Researcher: The binder covers a largely helical face of an archaeal HEAT repeat domain-containing protein, where hydrophobic patches lie among charged side chains. It is a 90-residue minibinder.

The target sequence is MIPEERIRTFHEMEKRYRMRDVEYFKKLTKHPDMTIRARATCILAEIGGRECIPVLAEVLLKDENPIVRHEASYSLGQLGFKDAIPYLVESVLNDPHFIVRHESAIALGVIGRKEAEEALMKALEDESQEVRDSALIALSNIAYCEQLFSGELDEEKLAFAKKTGG

The starting binder is MRSSSKKRVRKFSRRVKNKKKASEDDLFEAFDIVMEALSDLFDDDGDDDDVDVLVDLLFIVRSFLRRNEDVEGSSLARYFDRLFRRFLRR

The predicted pose of the binder on its target:
Amino acid sequence: MIPEERIRTFHEMEKRYRMRDVEYFKKLTKHPDMTIRARATCILAEIGGRECIPVLAEVLLKDENPIVRHEASYSLGQLGFKDAIPYLVESVLNDPHFIVRHESAIALGVIGRKEAEEALMKALEDESQEVRDSALIALSNIAYCEQLFSGELDEEKLAFAKKTGG
Amino acid sequence: MRSSSKKRVRKFSRRVKNKKKASEDDLFEAFDIVMEALSDLFDDDGDDDDVDVLVDLLFIVRSFLRRNEDVEGSSLARYFDRLFRRFLRR
Repeated sequence: MIPEERIRTFHEMEKRYRMRDVEYFKKLTKHPDMTIRARATCILAEIGGRECIPVLAEVLLKDENPIVRHEASYSLGQLGFKDAIPYLVESVLNDPHFIVRHESAIALGVIGRKEAEEALMKALEDESQEVRDSALIALSNIAYCEQLFSGELDEEKLAFAKKTGG
Repeated sequence: MRSSSKKRVRKFSRRVKNKKKASEDDLFEAFDIVMEALSDLFDDDGDDDDVDVLVDLLFIVRSFLRRNEDVEGSSLARYFDRLFRRFLRR
């Protein structure tokens, strides 16, 4: 059975989510309960937009829990703004947990900008096979996005690349 | 993954297996169990059986959500959709 206090918080989170109360969820990224931080991190990407990048980057680089950091990587990728690239680069190269490095590589591929290319090339030599595979897919996504901007990439190939990145 | 987390997964799975309608509280409990299991997996040296337990739980939750339109649109249902895409690509 989960604690009643956590149940009450989950109910409040659903209420605030439907209200699109971004400031409430920014505060929840500091909550002592990692399950609440992880949910808040995900919700911010859905309702918060570009202005949430600094908060999400702080979660990615400073949260003690690798699951929460993983969610921040995913969320920054879903937002899709190049502003997130420096933070995701730091994460893919330096996060101690392979699952966070893996997700940060995917997120860089989802954003699809050439600025991430050098870091992803380095990630091809990561100790984790999952990180190496993700870096390779992300580099392919960047190449496809470059072709799309030139008008050479069709939408089907781009959709496939995003699907494999999650 | 700790034996207590595996026990929680199995107990929840048995309780909801034949339940036709999800409540928000069922989803809150599922989320809590999934997050505990993920935390345990991230702390472990890697055990393929533990990943299978998590994947089995996620299939049960996905089936549960598909049967229960009343909880669609909640932030938690959307969070589970992310986990399904991440872990259930098969």

How do they meet?

Modeller: Through the binder's second and fourth helices. Every structure and outcome here is a computational prediction, judged at the interface, and none is measured.

Researcher: Round one changes binder Ser75 to Ile, in helix 4. What happens?

Modeller: That is predicted to weaken binding greatly. Ser75 hydrogen-bonds to the target's Glu14 and Arg39 and lies against its Tyr17 and Ile43. Isoleucine has no hydroxyl, which may matter here, but its placement is too uncertain to read new contacts from. The starting design remains the current lead.

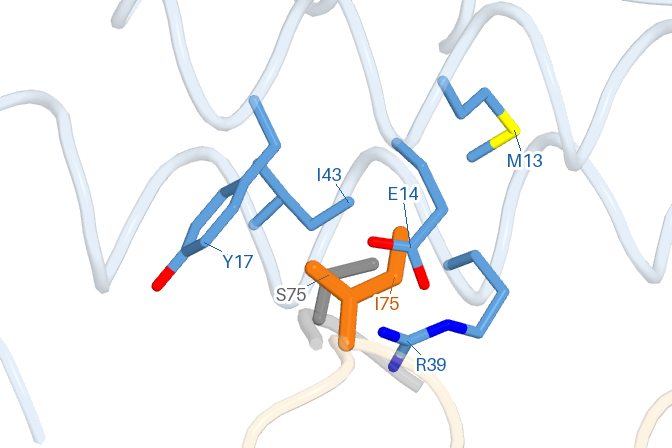
Binder Ser75 to Ile near target Glu14, Tyr17 and Arg39, with the old side chain gray, the new one orange and target residues blue. Only one of the repeated predictions is pictured each time, with dashes for its possible hydrogen bonds; some don't hold up in repeat predictions, and the text doesn't count them.

Researcher: What about Phe87 to Arg, further along that helix?

Modeller: Predicted binding is essentially unchanged, so the change is not kept. Neither side chain holds a lasting contact with the target. Elsewhere, binder Arg90 gains a salt bridge to target Glu130 while binder Tyr79 loses target Cys42 and Glu71, shifts that may offset each other.

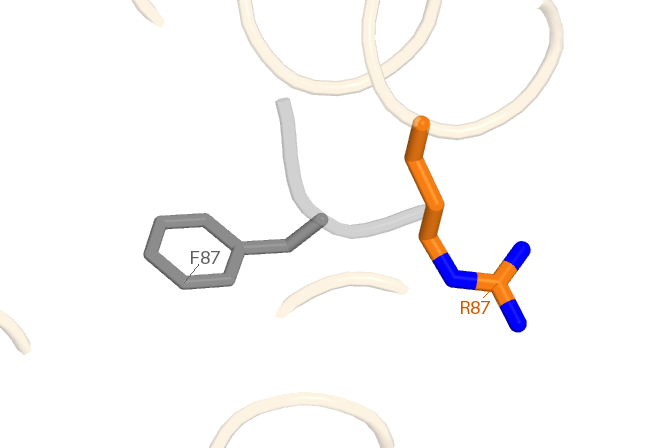
Binder Phe87 to Arg, with the old binder laid onto the new pose and no target residue close enough to draw.

Researcher: And Glu29 to Asp, in helix 2?

Modeller: It is expected to bind about as well as the current lead, which stays. The glutamate only grazes target Ile2, and the shorter aspartate keeps the charge without any regular contact, so little seems to be at stake.

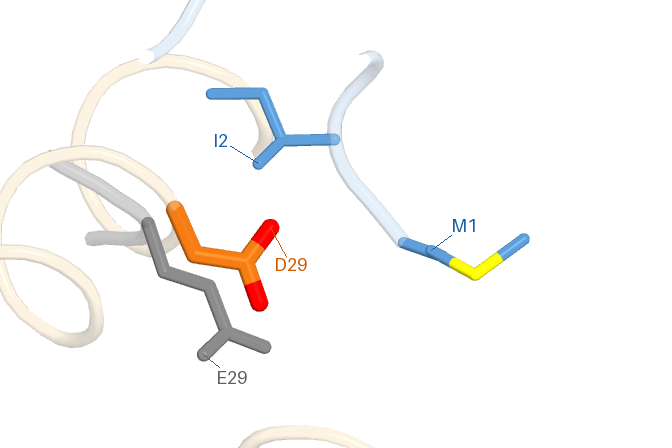
Binder Glu29 to Asp near target Met1 and Ile2.

Researcher: How does Arg82 to Leu fare, in helix 4?

Modeller: This one is expected to be a weaker binder. Arg82 forms a salt bridge with target Glu71 and rests against target Cys42 and Tyr74. Leucine lacks both the reach and the charge, a plausible cause, though the model cannot place this variant reliably.

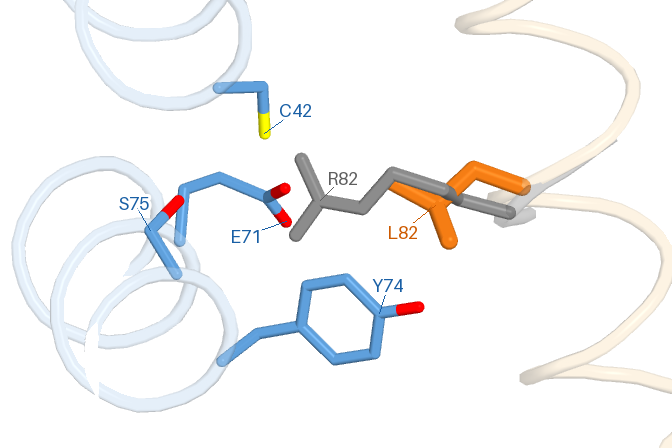
Binder Arg82 to Leu near target Cys42, Glu71 and Tyr74.

Researcher: Round five combines Asp32 to Ser, Ser39 to Asn and Ser75 to Ile.

Modeller: Together they are predicted to strengthen binding greatly, and this becomes the current lead. Binder Ser32 stays against target Ile2 but gives up the salt bridge to target Arg6, which binder Glu36 takes over. At binder position 39, a glancing touch on target Ile67 gives way to a hydrogen bond with target Asn65. Ile75 nestles among the target's Met13, Glu14, Tyr17 and Ile43, with backbone hydrogen bonds to its Glu14 and Arg39. Since Ile75 alone fared badly, its effect apparently depends on its companions, and no single change can take the credit.

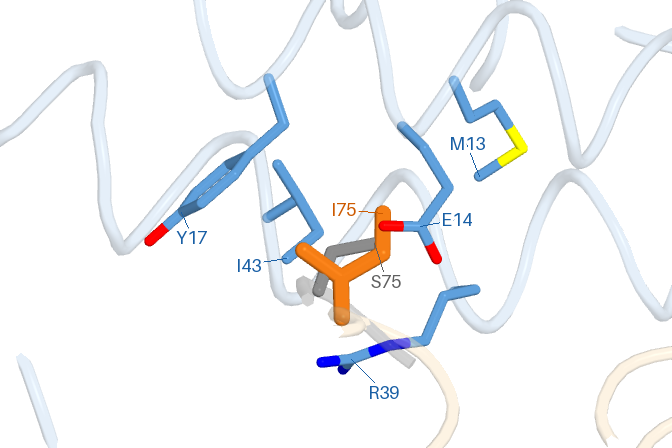
Binder Ser75 to Ile among target Met13, Glu14, Tyr17, Arg39 and Ile43.

Researcher: With those in place, what does Met35 to Leu do in helix 2?

Modeller: It is predicted to weaken binding and is dropped. Both side chains touch target Thr35, so that contact does not explain it. Binder Phe42 does lose a backbone hydrogen bond to target His97, and binder Leu76 leaves target Phe10. Perhaps branched leucine seats the helix less comfortably than flexible methionine.

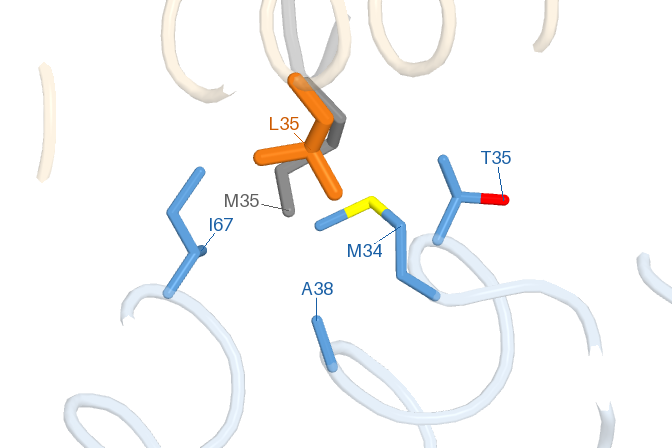
Binder Met35 to Leu near target Met34, Thr35 and Ile67.

Researcher: Next come Asp25 to Ser, Phe28 to Tyr and Tyr79 to Phe.

Modeller: The expected result is a much weaker binder. Ser25 loses the aspartate's hydrogen bond to target His11. Tyr28 gains one to target Glu14 and keeps target Phe10 and His11, but no longer covers target Ile7. Phe79 stays against target Arg39 while losing target Glu71. Any of these losses could contribute.

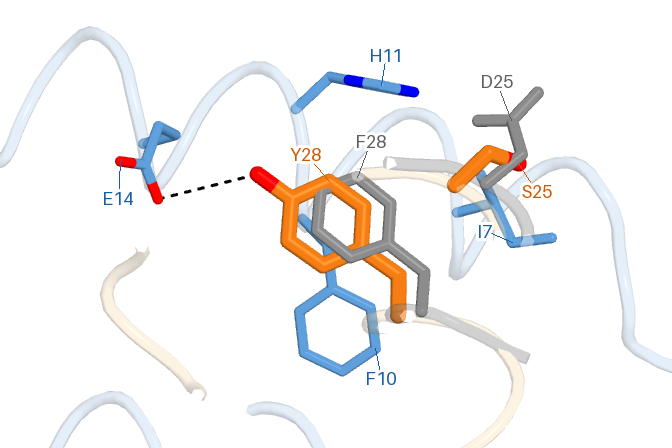
Binder Phe28 to Tyr and Asp25 to Ser near target Ile7, Phe10, His11 and Glu14.

Researcher: What about Leu76 to Ser, in helix 4?

Modeller: That change is predicted to strengthen binding, and it joins the current lead. Leucine leans on the target's Phe10 and Arg39, whereas serine hydrogen-bonds to that arginine. A small polar group probably suits the charged neighbour better. The surroundings adjust too: binder Ile75 trades target Met13 for target Arg39, binder Tyr79 regains target Cys42, and binder Asn39 reaches target Met34.

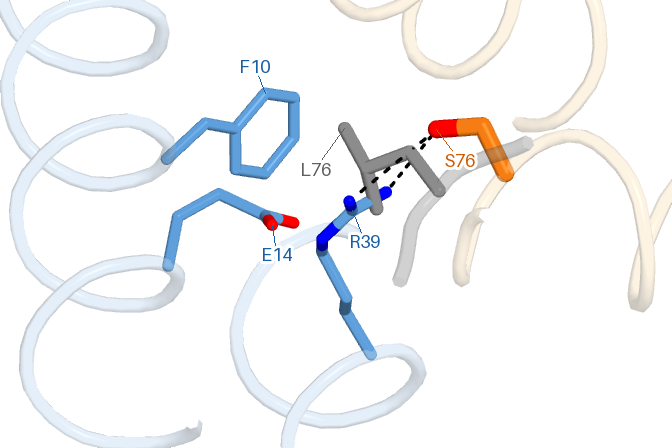
Binder Leu76 to Ser near target Phe10, Glu14 and Arg39.

Researcher: Round nine brings Phe28 to Leu, Ala77 to Ser and Leu88 to Tyr.

Modeller: The combination is expected to be a weaker binder. Phe28 spans the target's Ile7, Phe10, His11, Glu14 and Arg39, while the smaller leucine retains only Phe10 and His11. Binder positions 77 and 88 stay off the target before and after. The lost ring is a natural suspect, but this round does not isolate it.

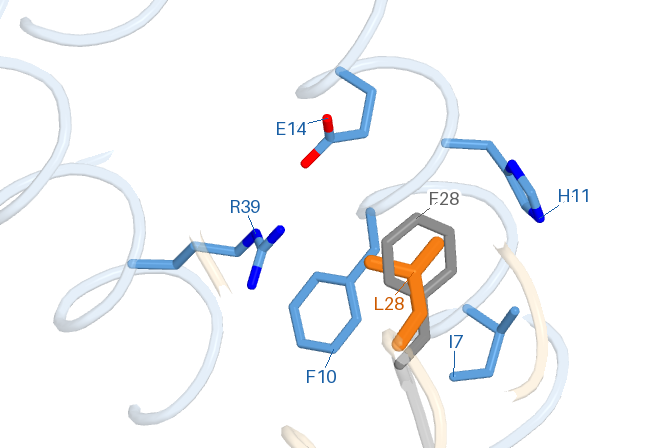
Binder Phe28 to Leu near target Ile7, Phe10, His11, Glu14 and Arg39.

Researcher: And Phe87 to Arg again, now on the current lead?

Modeller: Here it is predicted to weaken binding sharply. Unlike the phenylalanine, Arg87 reaches the target, hydrogen-bonding to its His70 and His102. Meanwhile binder Glu24 loses target His11, and binder Asn39 loses target Met34. These exchanges do not clearly explain so large a drop, but a change that is neutral in one design can evidently be costly in another.

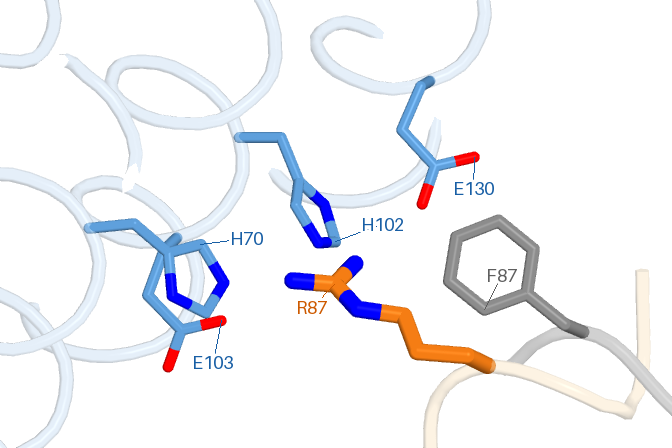
Binder Phe87 to Arg near target His70, His102, Glu103 and Glu130.

Researcher: How about Phe31 to Asp, in helix 2?

Modeller: Weaker binding is predicted. The ring lies against the target's Phe10 and Arg39. Aspartate still touches Phe10 and forms a salt bridge with that arginine, but binder Ser76 loses its hydrogen bond to it. The new ion pair probably does not repay the lost aromatic surface and the cost of stripping water from a carboxylate.

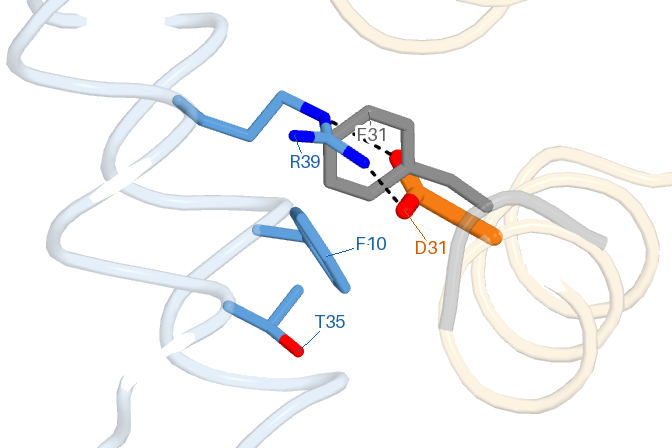
Binder Phe31 to Asp near target Phe10, Thr35 and Arg39.

Researcher: Round twelve has Asp56 to Glu, Ile75 to Ser and Tyr79 to Arg.

Modeller: A far weaker binder is expected. Position 56, in helix 3, stays clear of the target. Ser75 hydrogen-bonds to target Glu14 and keeps target Tyr17, but loses isoleucine's contacts with target Arg39 and Ile43. Arg79 abandons the tyrosine's partners, target Cys42 and Glu71, for salt bridges with target Glu14 and Glu46, which puts it near the like charge of target Arg39. The binder shifts position, and the blame cannot be divided.

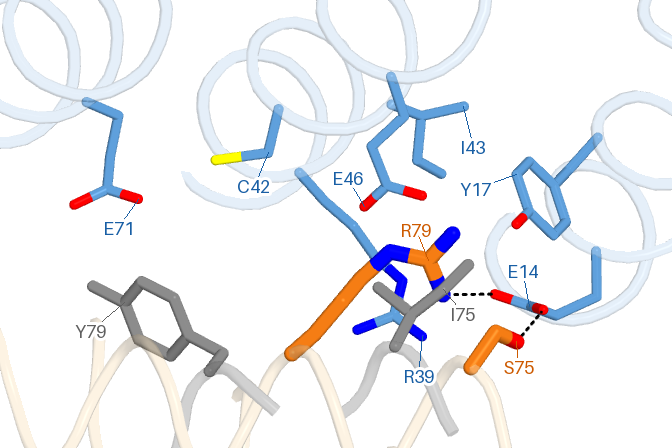
Binder Tyr79 to Arg and Ile75 to Ser near target Glu14, Arg39, Glu46 and Glu71.

Researcher: What of Ile75 to Arg, Arg78 to Gln and Arg82 to Thr, all in helix 4?

Modeller: These are predicted to weaken binding substantially. Arg75 pairs with target Glu14 and hydrogen-bonds to target Tyr17, but again brings positive charge beside target Arg39. Gln78 loses the salt bridge to target Glu46. Thr82 loses the one to target Glu71 and only brushes target Tyr74. Binder Arg86 turns to that Glu71, leaving target His102 and Glu130. Repulsion and disrupted charge pairing may both contribute.

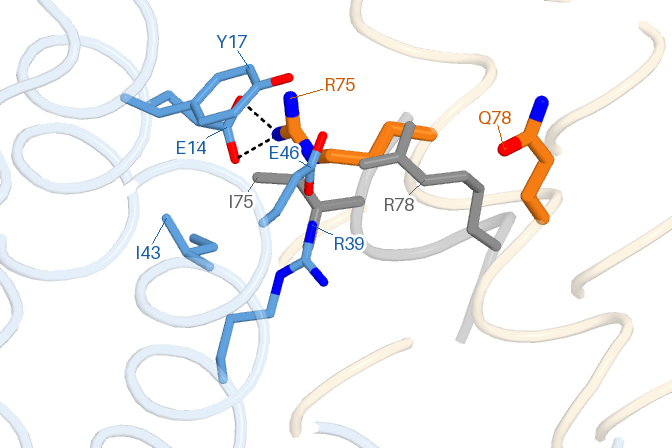
Binder Ile75 to Arg and Arg78 to Gln near target Glu14, Tyr17, Arg39 and Glu46.

Researcher: And Glu24 to Lys, Arg78 to Met and Arg86 to Lys?

Modeller: That set is expected to make a weaker binder. Lys24 escapes the glutamate's like-charge encounter with target Glu14, only to meet one with target Arg18, and it loses target His11. Met78 touches target Glu46 but cannot form a salt bridge. Lys86 keeps target His102, adds target His70, and swaps target Glu130 for Glu103. The polar losses at 24 and 78 are plausible causes, though neither is tested alone.

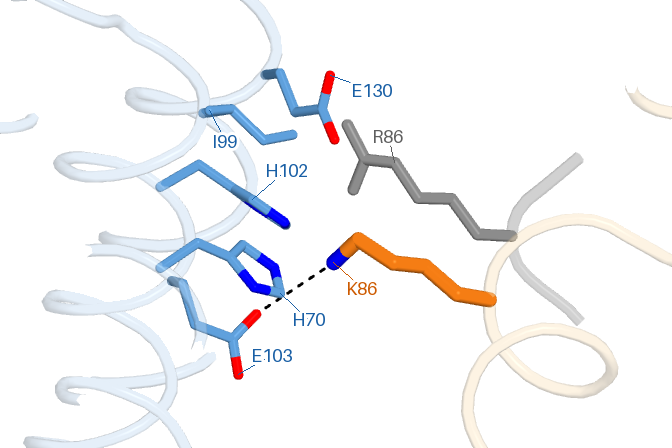
Binder Arg86 to Lys near target His70, His102, Glu103 and Glu130.

Researcher: What does Leu88 to Tyr do by itself?

Modeller: It is predicted to weaken binding. Neither residue settles against the target, so direct contacts offer no explanation. The effect may be indirect, as binder Asn39 loses target Met34 and binder Phe42 loses its backbone bond to target His97. This also cautions against blaming round nine wholly on Leu28.

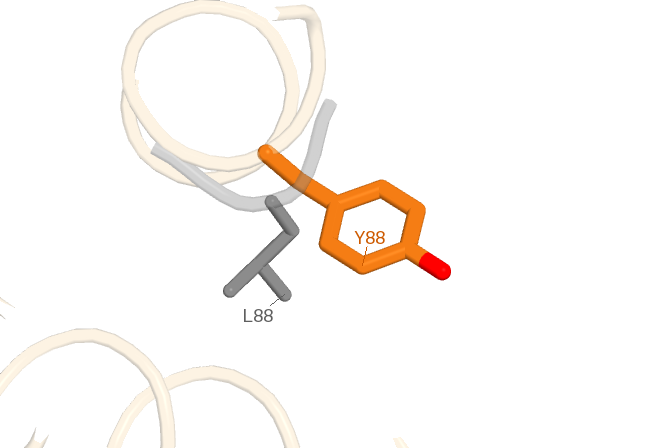
Binder Leu88 to Tyr, with no target residue close enough to draw.

Researcher: And Tyr79 to Lys?

Modeller: Binding is predicted to weaken markedly. Tyrosine rests against target Cys42 and Glu71 and hydrogen-bonds to the latter, while lysine pairs with target Glu46 instead. The binder shifts, its Glu24 losing target His11 and its Phe28 losing target Ile7. This suggests that the tyrosine helps set the binder's position, consistent with the poor showing of the combinations carrying Phe79 or Arg79.

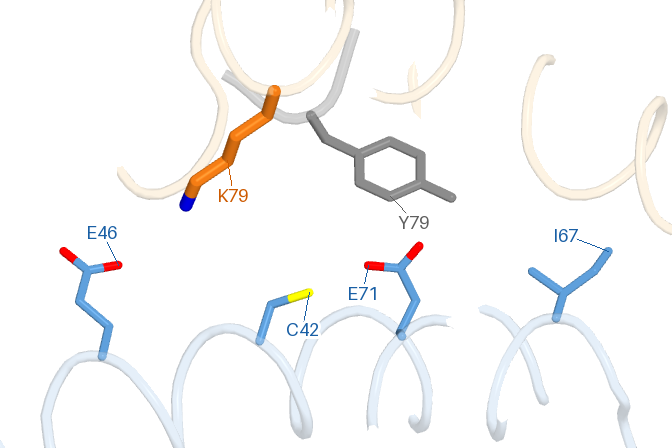
Binder Tyr79 to Lys near target Cys42, Glu46 and Glu71.

Researcher: Which design comes out best overall?

Modeller: The one from round eight, carrying Asp32 to Ser, Ser39 to Asn, Ser75 to Ile and Leu76 to Ser. Its interface is confidently modelled, and it is expected to be a much stronger binder than the start.

Its sequence is MRSSSKKRVRKFSRRVKNKKKASEDDLFEAFSIVMEALNDLFDDDGDDDDVDVLVDLLFIVRSFLRRNEDVEGSISARYFDRLFRRFLRR

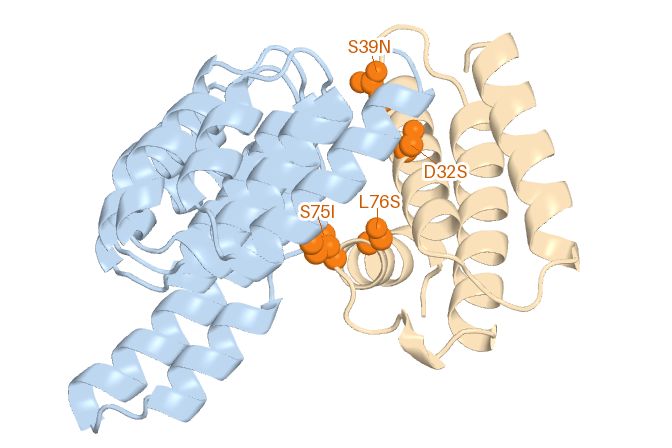
The whole final complex, with the target pale blue, the binder pale orange and the side chains that differ from the start as orange spheres.

Researcher: So what does this target want from a binder?

Modeller: On helix 2, the predictions favor phenylalanines at 28 and 31 over the target's Phe10 and Arg39, and methionine at 35 against its Thr35. Binder Phe42, never varied, covers the target's Ile67, Phe98 and Ile99. Polar groups border these contacts: binder Glu24 and Asp25 at target His11, Ser32 and Glu36 at target Arg6, and Asn39 at target Asn65.

On helix 4, they favor a small hydrogen-bonding serine at 76 for target Arg39, and tyrosine at 79 for target Cys42 and Glu71. Isoleucine at 75 suits target Tyr17 and Ile43, but is favored only alongside Ser32 and Asn39. Arginines at 78, 82 and 86 pair with target Glu46, Glu71 and Glu130 respectively, with the evidence clearest for 82.

The predictions argue against trading interface rings for charges, even when a salt bridge forms, and against positive charge beside target Arg39. They also favor leaving binder Phe87 and Leu88 as they are, although neither holds the target directly.